# Design review: a minibinder against an Oscillatoriales lipoprotein

The target was a lipoprotein from Oscillatoriales, possibly a single domain of it, and the binder had 80 residues.

Target: MLGAAIATTLVGCNSIITERYDATATVTYTWKVEYTTTPVASKDRRIETFASNTLVNHNGEKPPGAVTGPDDRGLWWPALPPRPTVDQIEAAAEVNEKPGTPELLKDVEYQLTYQIGNRQVTKPTNYQVYREVAKAYPEGLPVKFTLGAGDLSVDRAEAQ

Starting design: MRFDDDEVRDIFRAFLKVRHKYALKRIIKDYYLRYGSSGGSLVFDYDEYFDQFDFRRIERFLRRGDDDRAYDLLRRFLQQ

A model of the two together, with the target as the first chain:
């Protein structure tokens, strides 16, 4: 036990050290279809989104509801949402629109939530921070987080 | 990626209000969901796509006041 957990001072780059953190990687599948107006003269297009599924990964652990994974980034994914049927695609078309082929969007959003004093703070972060937390979390280690410009993000992590 | 010129300008203007990498990532995704197309791919991995963007370079152009080159860098990425 024991090194002291200390809130970091603001010399050089802004950093904090905490044992109370949660790194999340939120993965989302979304079906989308592009509609174009016929005749295609003016680059008029409209996007409809259809079914979507989201899964939140925490601290490198396999979340409940994971269907596939881990992928090459160490992330687990939910089931694919149902692909829109031809009936659904046609029903969403407006007058004189022709649908394109459904497209599956895969997206990952990284965030870090941490406590400092009585405050809970959530900031955007990145893959490297998520991976450092994934390694530190099973050991219960404090982590030093280095903030980005304007303290708007968490850019680096180092287990203590 | 098939953003038109108006969409590129709107994304750039929105980015300039914050000038933050993860804000840009969010702005582009939001525009992609409403207006964008991957240009024929059946599966589009947005995180992999955005990781190709040279954010350090746009940041340097903006620090030097070279908004024209900053805009061009973003436009090329969004219209590739």
């Amino acid at each position: 036990m024991l090194g002291a957990a200390i809130a970091t001072t603001l010399v050089g780059c802004n950093s904090i050290i905490t044992e109370r953190y949660d790194a999340t990687a939120t993965v989302t599948y979304t079906w989308k279809v592009e509609y174009t107006t016929t005749p295609v003269a003016s680059k008029d297009r409209r996007i409809e989104t259809f079914a979507s599924n989201t899964l939140v990964n925490h601290n490198g652990e396999k979340p409940p509801g994971a269907v596939t994974g881990p992928d090459d980034r160490g992330l687990w994914w939910p089931a694919l949402p149902p692909r829109p049927t031809v009936d659904q695609i046609e029903a969403a078309a407006e007058v004189n629109e022709k649908p394109g082929t459904p497209e599956l969007l895969k997206d990952v959003e990284y965030q870090l939530t941490y406590q400092i004093g009585n405050r809970q703070v959530t900031k955007p972060t990145n893959y490297q921070v998520y991976r450092e937390v994934a390694k530190a979390y099973p050991e219960g280690l404090p982590v030093k987080f280095t903030l980005g410009a304007g303290d708007l993000s968490v850019d680096r992590a180092e287990a203590q | 990626m098939r953003f038109d010129d108006d969409e590129v300008r709107d994304i750039f203007r929105a980015f300039l209000k914050v000038r933050h990498k993860y804000a840009l990532k969010r702005i582009i995704k939001d525009y992609y969901l409403r207006y964008g197309s991957s240009g024929g791919s059946l599966v589009f991995d947005y995180d992999e796509y955005f990781d190709q963007f040279d954010f350090r370079r746009i940041e340097r152009f903006l620090r030097r006041g070279d908004d024209d080159r900053a805009y061009d860098l973003l436009r090329r990425f969004l219209q590739q």

The site centered on the target strand from Glu103 to Tyr110. Neighboring strands contributed Thr30, Lys32, Glu34, Arg45 and Thr49, while Arg73 and a patch around Asn126 and Ser153 lay in loops.

All structures and binding effects described here were computed, not measured. Each candidate was built on, and compared with, the best design so far, called the incumbent.

## The paired strand and the Asn126 patch

The first candidate changed Arg2 to Lys, Phe3 to Ile and Tyr46 to Leu, and was flagged for a predicted affinity loss. Leu46, in binder helix 3, kept the backbone bond to target Lys106 and added packing on Leu105 and Asp107. Lys2 gained a salt bridge to target Glu34. Binder Tyr22 stopped packing on target Asn126, but the contacts did not clearly explain the loss.

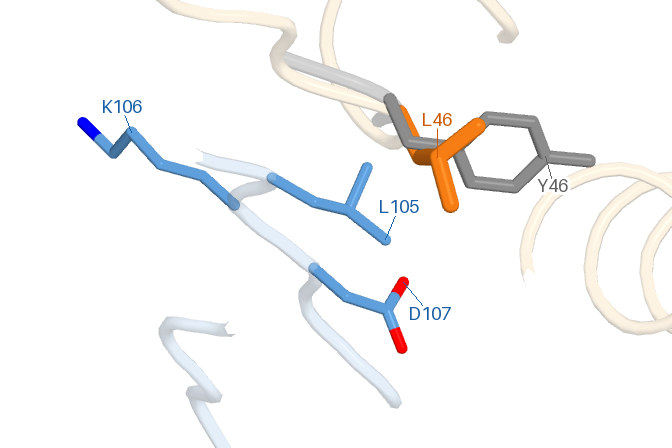
Tyr46 to Leu beside target Leu105, Lys106 and Asp107, with the old side chain gray, the new one orange and target residues blue. Dashes in these pictures mark polar contacts in a single prediction; the discussion ignores those that don't recur across predictions.

His20 to Asn, Tyr22 to Glu and Glu48 to Pro, when placed in the incumbent, shifted predicted binding very unfavorably, leaving no reliable pose. Tyr22, in helix 2, had packed on target Pro124, Thr125, Asn126 and Ser153 and hydrogen-bonded to Asn126. Glutamate would replace that broad ring with a charge, although proline could also have disturbed helix 3.

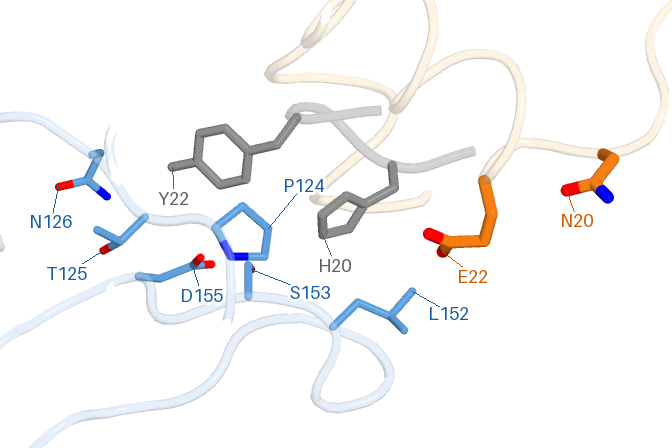
Tyr22 to Glu and His20 to Asn, laid onto the earlier pose near target Asn126, Leu152 and Ser153.

Binding-wise, the candidate with Phe3 to Arg and Tyr22 to Phe was predicted to be severely impaired and could not be placed confidently. Phenylalanine lacks the hydroxyl that probably bonded to target Asn126, while Arg3 would bring a like charge near target Arg45. Either could have mattered.

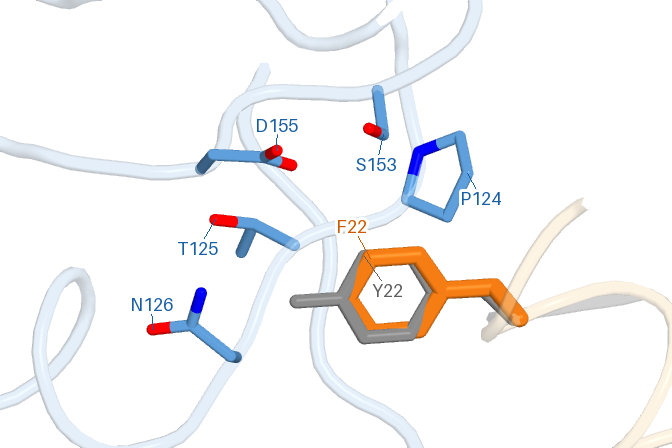
Tyr22 to Phe beside target Pro124, Thr125 and Asn126.

The thing to know about Phe3 to Leu, Asp4 to Gln and Phe44 to Tyr is that together they greatly weakened the modelled interaction. Positions 3 and 4 still only grazed target Arg45. Tyr44, on the binder's strand, retained backbone bonds to target Leu104 and Lys106 and packing on Leu105. Binder Tyr32 lost its hydrogen bond to target Glu103, so the added hydroxyl may have unsettled that neighborhood.

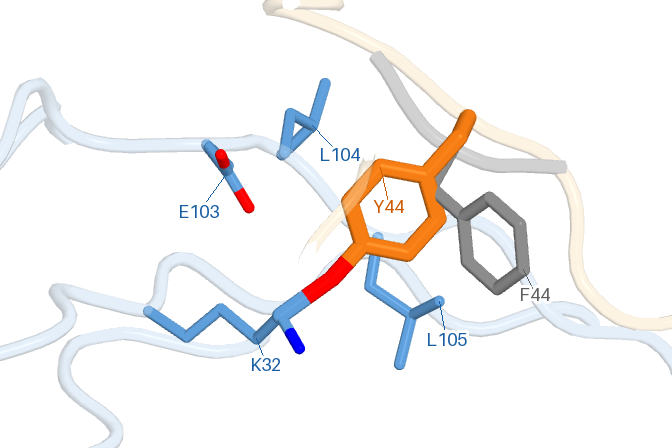
Phe44 to Tyr among target Lys32, Glu103, Leu104 and Leu105.

## Helix 2 and the loop after it

Tyr32 to Phe, Ser37 to Met and Phe44 to Val drew a flag for a large predicted affinity loss. Position 32 gave up its bonds to target Lys32 and Glu103 and its packing on Lys32 and Leu105. Met37 could not reproduce serine's hydrogen bond to target Glu34. Val44 preserved the strand pairing, which apparently was insufficient by itself.

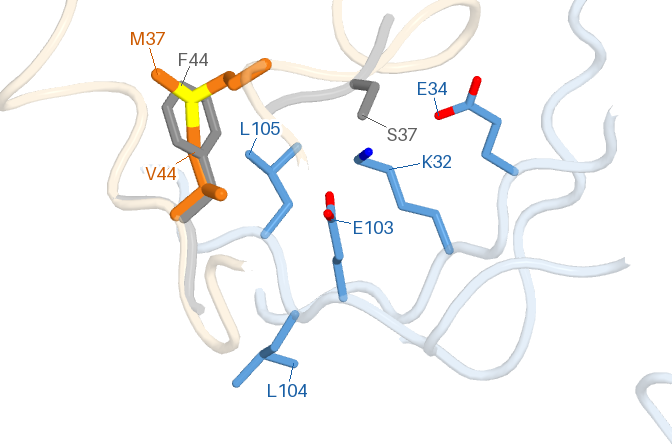
Phe44 to Val and Ser37 to Met near target Lys32, Glu34 and Leu105.

Gly36 to Gln with Ser38 to Asn moved computed binding sharply for the worse. Gln36 traded a backbone bond to target Lys32 for a hydrogen bond to Arg45, and Asn38 merely packed on target Glu103, where serine had hydrogen-bonded. This loop may need glycine's backbone freedom and serine's short reach.

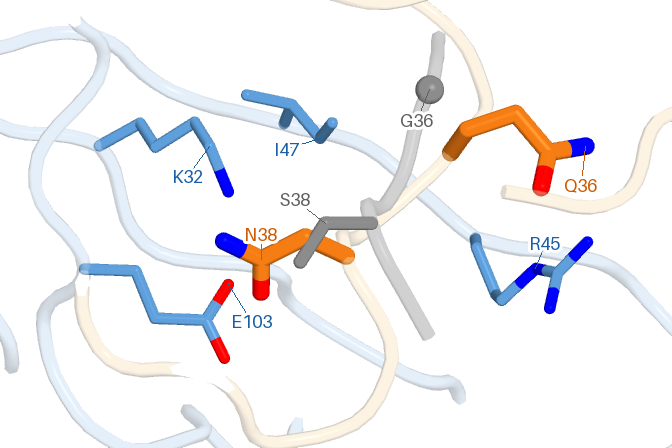
Gly36 to Gln and Ser38 to Asn near target Lys32, Arg45 and Glu103.

The candidate with Lys25 to Leu, Leu33 to Gln and Glu48 to Asp was badly impaired in predicted binding. Positions 25 and 48 lost only marginal contacts. Gln33 still packed on target Leu105 and also reached Thr49, but partly burying an amide where leucine had sat may have been costly.

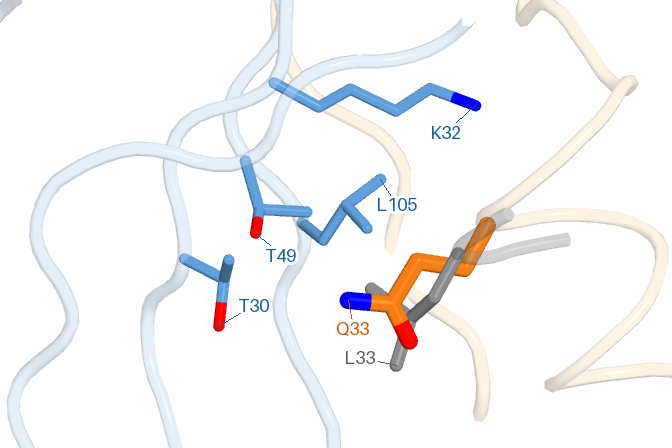
Leu33 to Gln beside target Thr30, Thr49 and Leu105.

Asp4 to Glu with Tyr32 to Phe left the modelled interaction about where it was, and the incumbent stayed. The longer Glu4 formed a salt bridge with target Arg45. Phe32 kept the backbone bond to target Lys32 but lost its packing and the Glu103 hydrogen bond. Either the effects offset each other or those tyrosine contacts were dispensable.

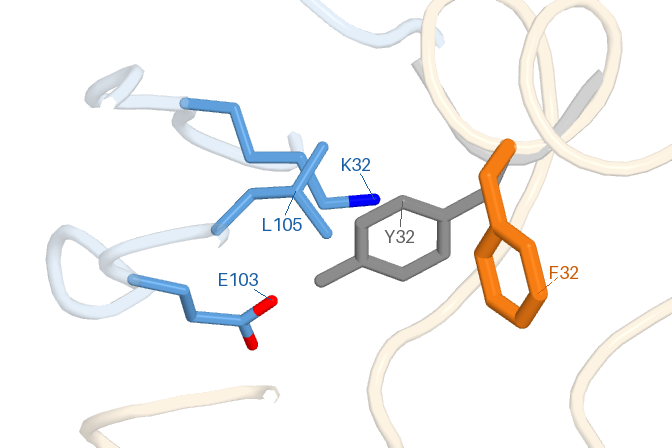
Tyr32 to Phe beside target Lys32, Glu103 and Leu105.

## The approach to the strand and the rim

His20 to Asn, Tyr31 to Phe and Leu42 to Gly were flagged for a predicted affinity gain, and this candidate became the incumbent. Gly42 shed packing on target Thr101 but kept the backbone bond to Leu104, perhaps easing entry into the paired strand. Asn20 loosened contact with target Leu152, and position 31 remained without a steady partner. Binder Tyr22 gained a hydrogen bond to target Asp155, while binder Arg26 lost its salt bridge to Glu109. No single edit could be credited, but Asn20 now looked an unlikely cause of the second candidate's loss.

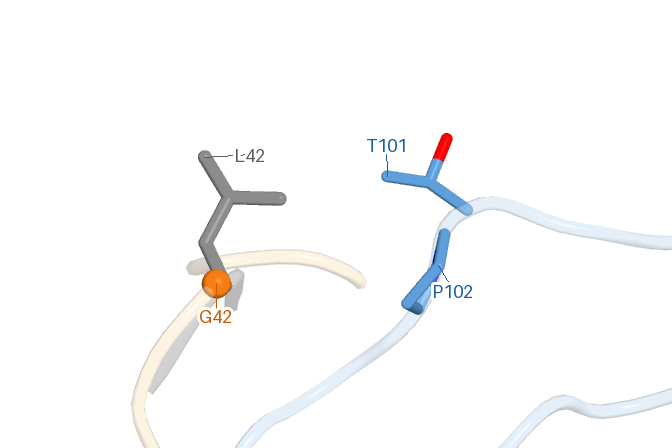
Leu42 to Gly beside target Thr101 and Pro102.

Phe3 to Leu and Ile58 to Phe, added to that incumbent, shifted predicted binding favorably and were also carried forward. Leu3 only brushed target Arg45, and position 58, in helix 4, had no steady target contact, so the effect was probably indirect. Binder Leu33 moved from target Leu105 onto Thr30 and Thr49, and binder Glu7 lost its salt bridge to Arg45.

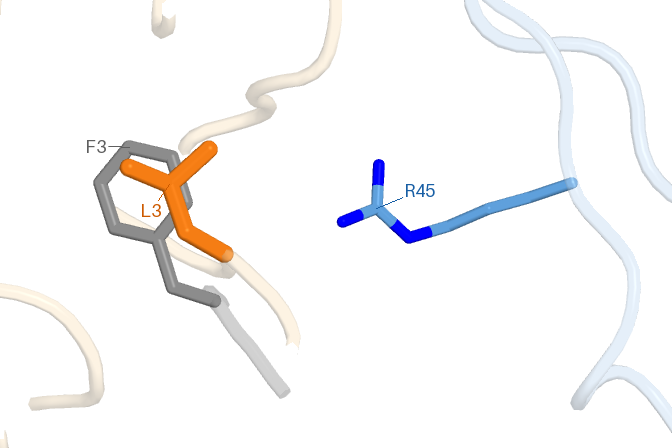
Phe3 to Leu near target Arg45.

With Arg26 to Asn and Tyr46 to His, predicted binding was heavily impaired. Position 26 stayed marginal to target Glu109. His46 exchanged packing on target Asp107 for a hydrogen bond to it. Binder Leu33 left target Thr30 and Thr49, and binder Ser37 lost its bond to Glu34, suggesting a wider disturbance.

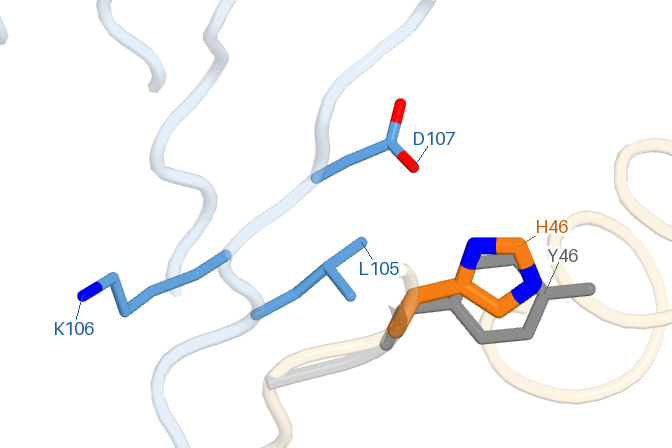
Tyr46 to His beside target Leu105, Lys106 and Asp107.

Returning Leu3 to Phe while changing Arg26 to Gln weakened the computed interaction. Gln26 lost the faint contact with target Glu109. Binder Glu7 regained its salt bridge to target Arg45, but Leu33 slid back to target Leu105 and Tyr32 lost its backbone bond to target Lys32. This was consistent with a preference for Leu3, without isolating it.

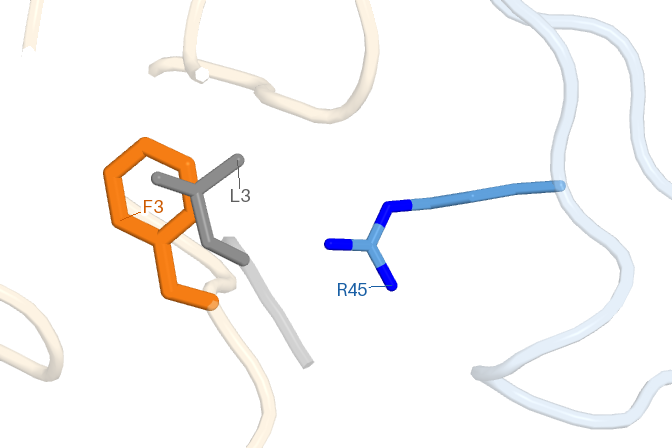
Leu3 to Phe near target Arg45.

## Both ends of helix 2 and the strand side chains

Arg26 to Met, Arg34 to Gln and Phe44 to Leu earned a flag for a large predicted affinity loss, with no dependable pose. The arginines had only skimmed target Glu109 and Ile47, whereas Phe44 had packed on target Glu103 and Leu105. The missing ring was a plausible cause, as was the removal of positive charge.

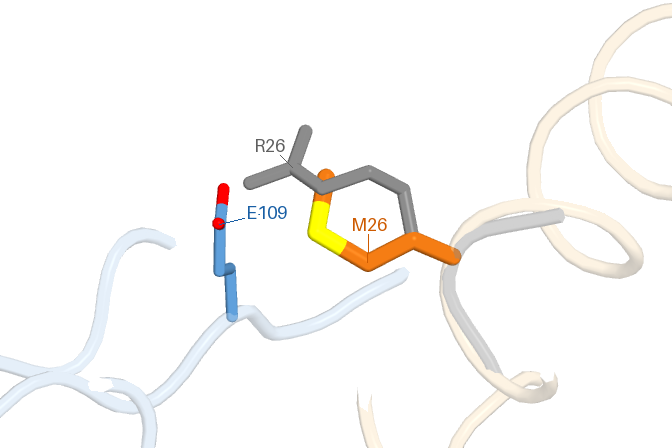
Arg26 to Met, laid onto the earlier pose near target Glu109.

Leu3 to Asp, Tyr22 to Leu and Lys25 to Leu turned predicted binding strongly unfavorable, and the placement became uncertain. Positions 3 and 25 had been peripheral. Leucine could not supply Tyr22's hydrogen bonds to target Asn126 and Asp155, making that edit the leading suspect.

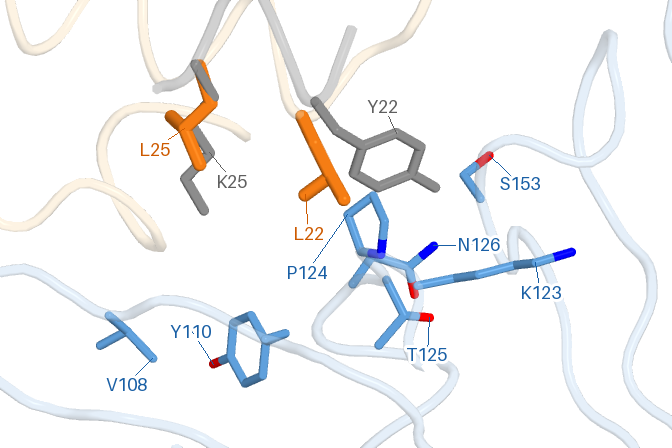
Tyr22 to Leu and Lys25 to Leu, laid onto the earlier pose near target Val108, Pro124 and Asn126.

The Ser38 to Gly, Val43 to Asp and Tyr49 to Asp candidate was far poorer in modelled binding and had no trustworthy pose. Glycine removed the hydroxyl that had bonded to target Glu103. Aspartate, a poor strand former, replaced a valine packed on target Leu104 and Lys106. Tyr49 had lacked steady target contact but may have supported the fold.

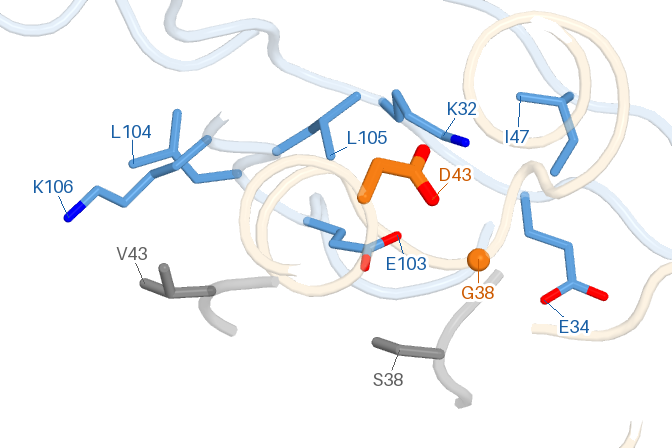
Val43 to Asp and Ser38 to Gly, laid onto the earlier pose near target Glu103, Leu104 and Lys106.

Leu33 to Ala, Arg34 to Tyr and Gly36 to Arg together greatly weakened the predicted interaction. Ala33 lost the packing on target Thr30 and Thr49, presumably being too short, and Tyr34 remained marginal to target Ile47. Arg36 kept the backbone bond to target Lys32 but put a positive charge near it and Arg45.

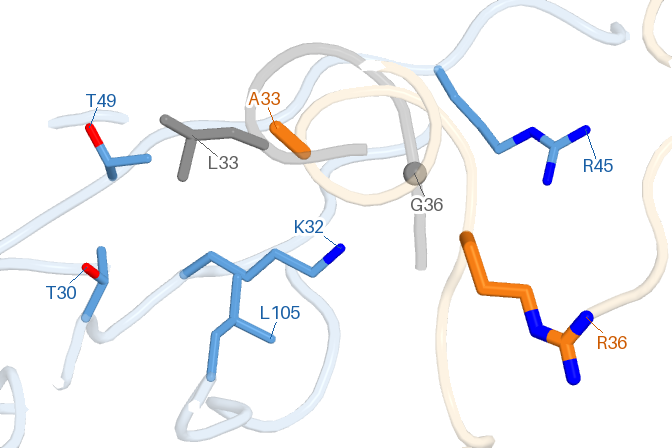
Leu33 to Ala and Gly36 to Arg near target Thr30, Lys32, Arg45 and Thr49.

Arg34 to Ser, Val43 to Leu and Arg63 to Val were flagged for a predicted affinity loss. Leu43 packed on target Leu104 and Lys106 as valine had, and neither arginine had made a firm target contact. Binder Leu33 lost target Thr49. Valine's stronger strand preference may have mattered, though the contacts left the cause open.

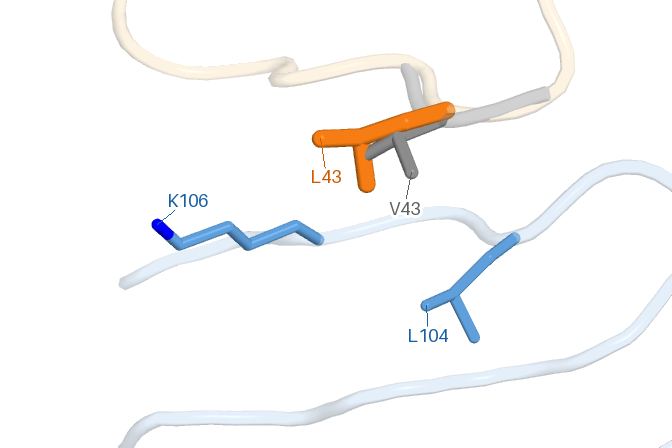
Val43 to Leu beside target Leu104 and Lys106.

Arg2 to Tyr and Tyr32 to Glu, placed in the incumbent, set predicted binding far back. Tyr2 lost the salt bridge to target Glu34 and the backbone bond to Arg45. Glu32 lost the bonds to target Lys32 and Glu103 and the packing on Leu105. An acid near Glu103 was probably harder to accommodate than phenylalanine had been.

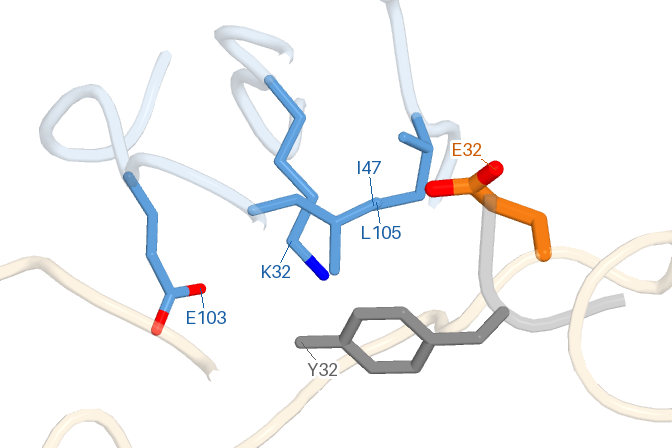
Tyr32 to Glu near target Lys32, Glu103 and Leu105.

## What the target wants

The best design was the tenth candidate, carrying Phe3 to Leu, His20 to Asn, Tyr31 to Phe, Leu42 to Gly and Ile58 to Phe. Its predicted binding was far better than the starting design's, with a confidently modelled interface.

Final design: MRLDDDEVRDIFRAFLKVRNKYALKRIIKDFYLRYGSSGGSGVFDYDEYFDQFDFRRFERFLRRGDDDRAYDLLRRFLQQ

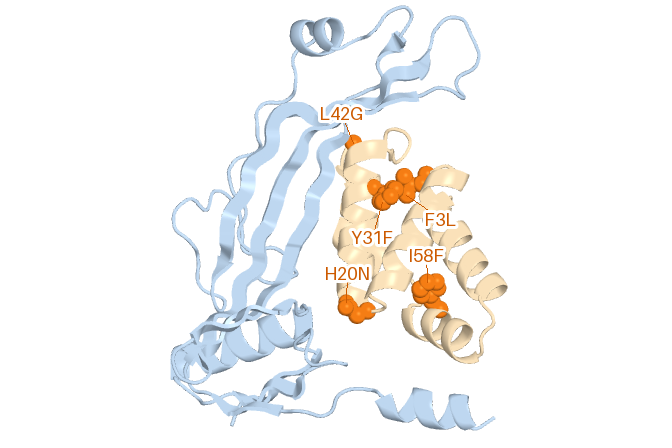
The whole final complex, with the target pale blue, the binder pale orange and side chains that differ from the start as orange spheres.

Because edits came in groups, individual preferences remain inferences. The predictions favored backbone pairing of binder positions 42, 44 and 46 with target Leu104 and Lys106, using glycine at 42, valine at 43, phenylalanine at 44 and tyrosine at 46. They favored Tyr22, offering both ring and hydroxyl to the target's Asn126 and Asp155 patch, an aromatic residue at 32, and Leu33 against target Thr30 and Thr49.

The small binder residues Gly36, Ser37 and Ser38 suited target Lys32, Glu34 and Glu103. Binder Arg2, Lys29 and Asp45 supplied complementary charges for target Glu34, Asp107 and Arg73, although the last two pairings were never tested by an edit.

The predictions argued against replacing Tyr22 or Phe44, enlarging the loop at 36 to 38, shrinking Leu33 or making it polar, and putting acids at 32 or 43. They also gave no reason to chase extra contacts for their own sake, since several candidates added salt bridges or hydrogen bonds and still fared worse.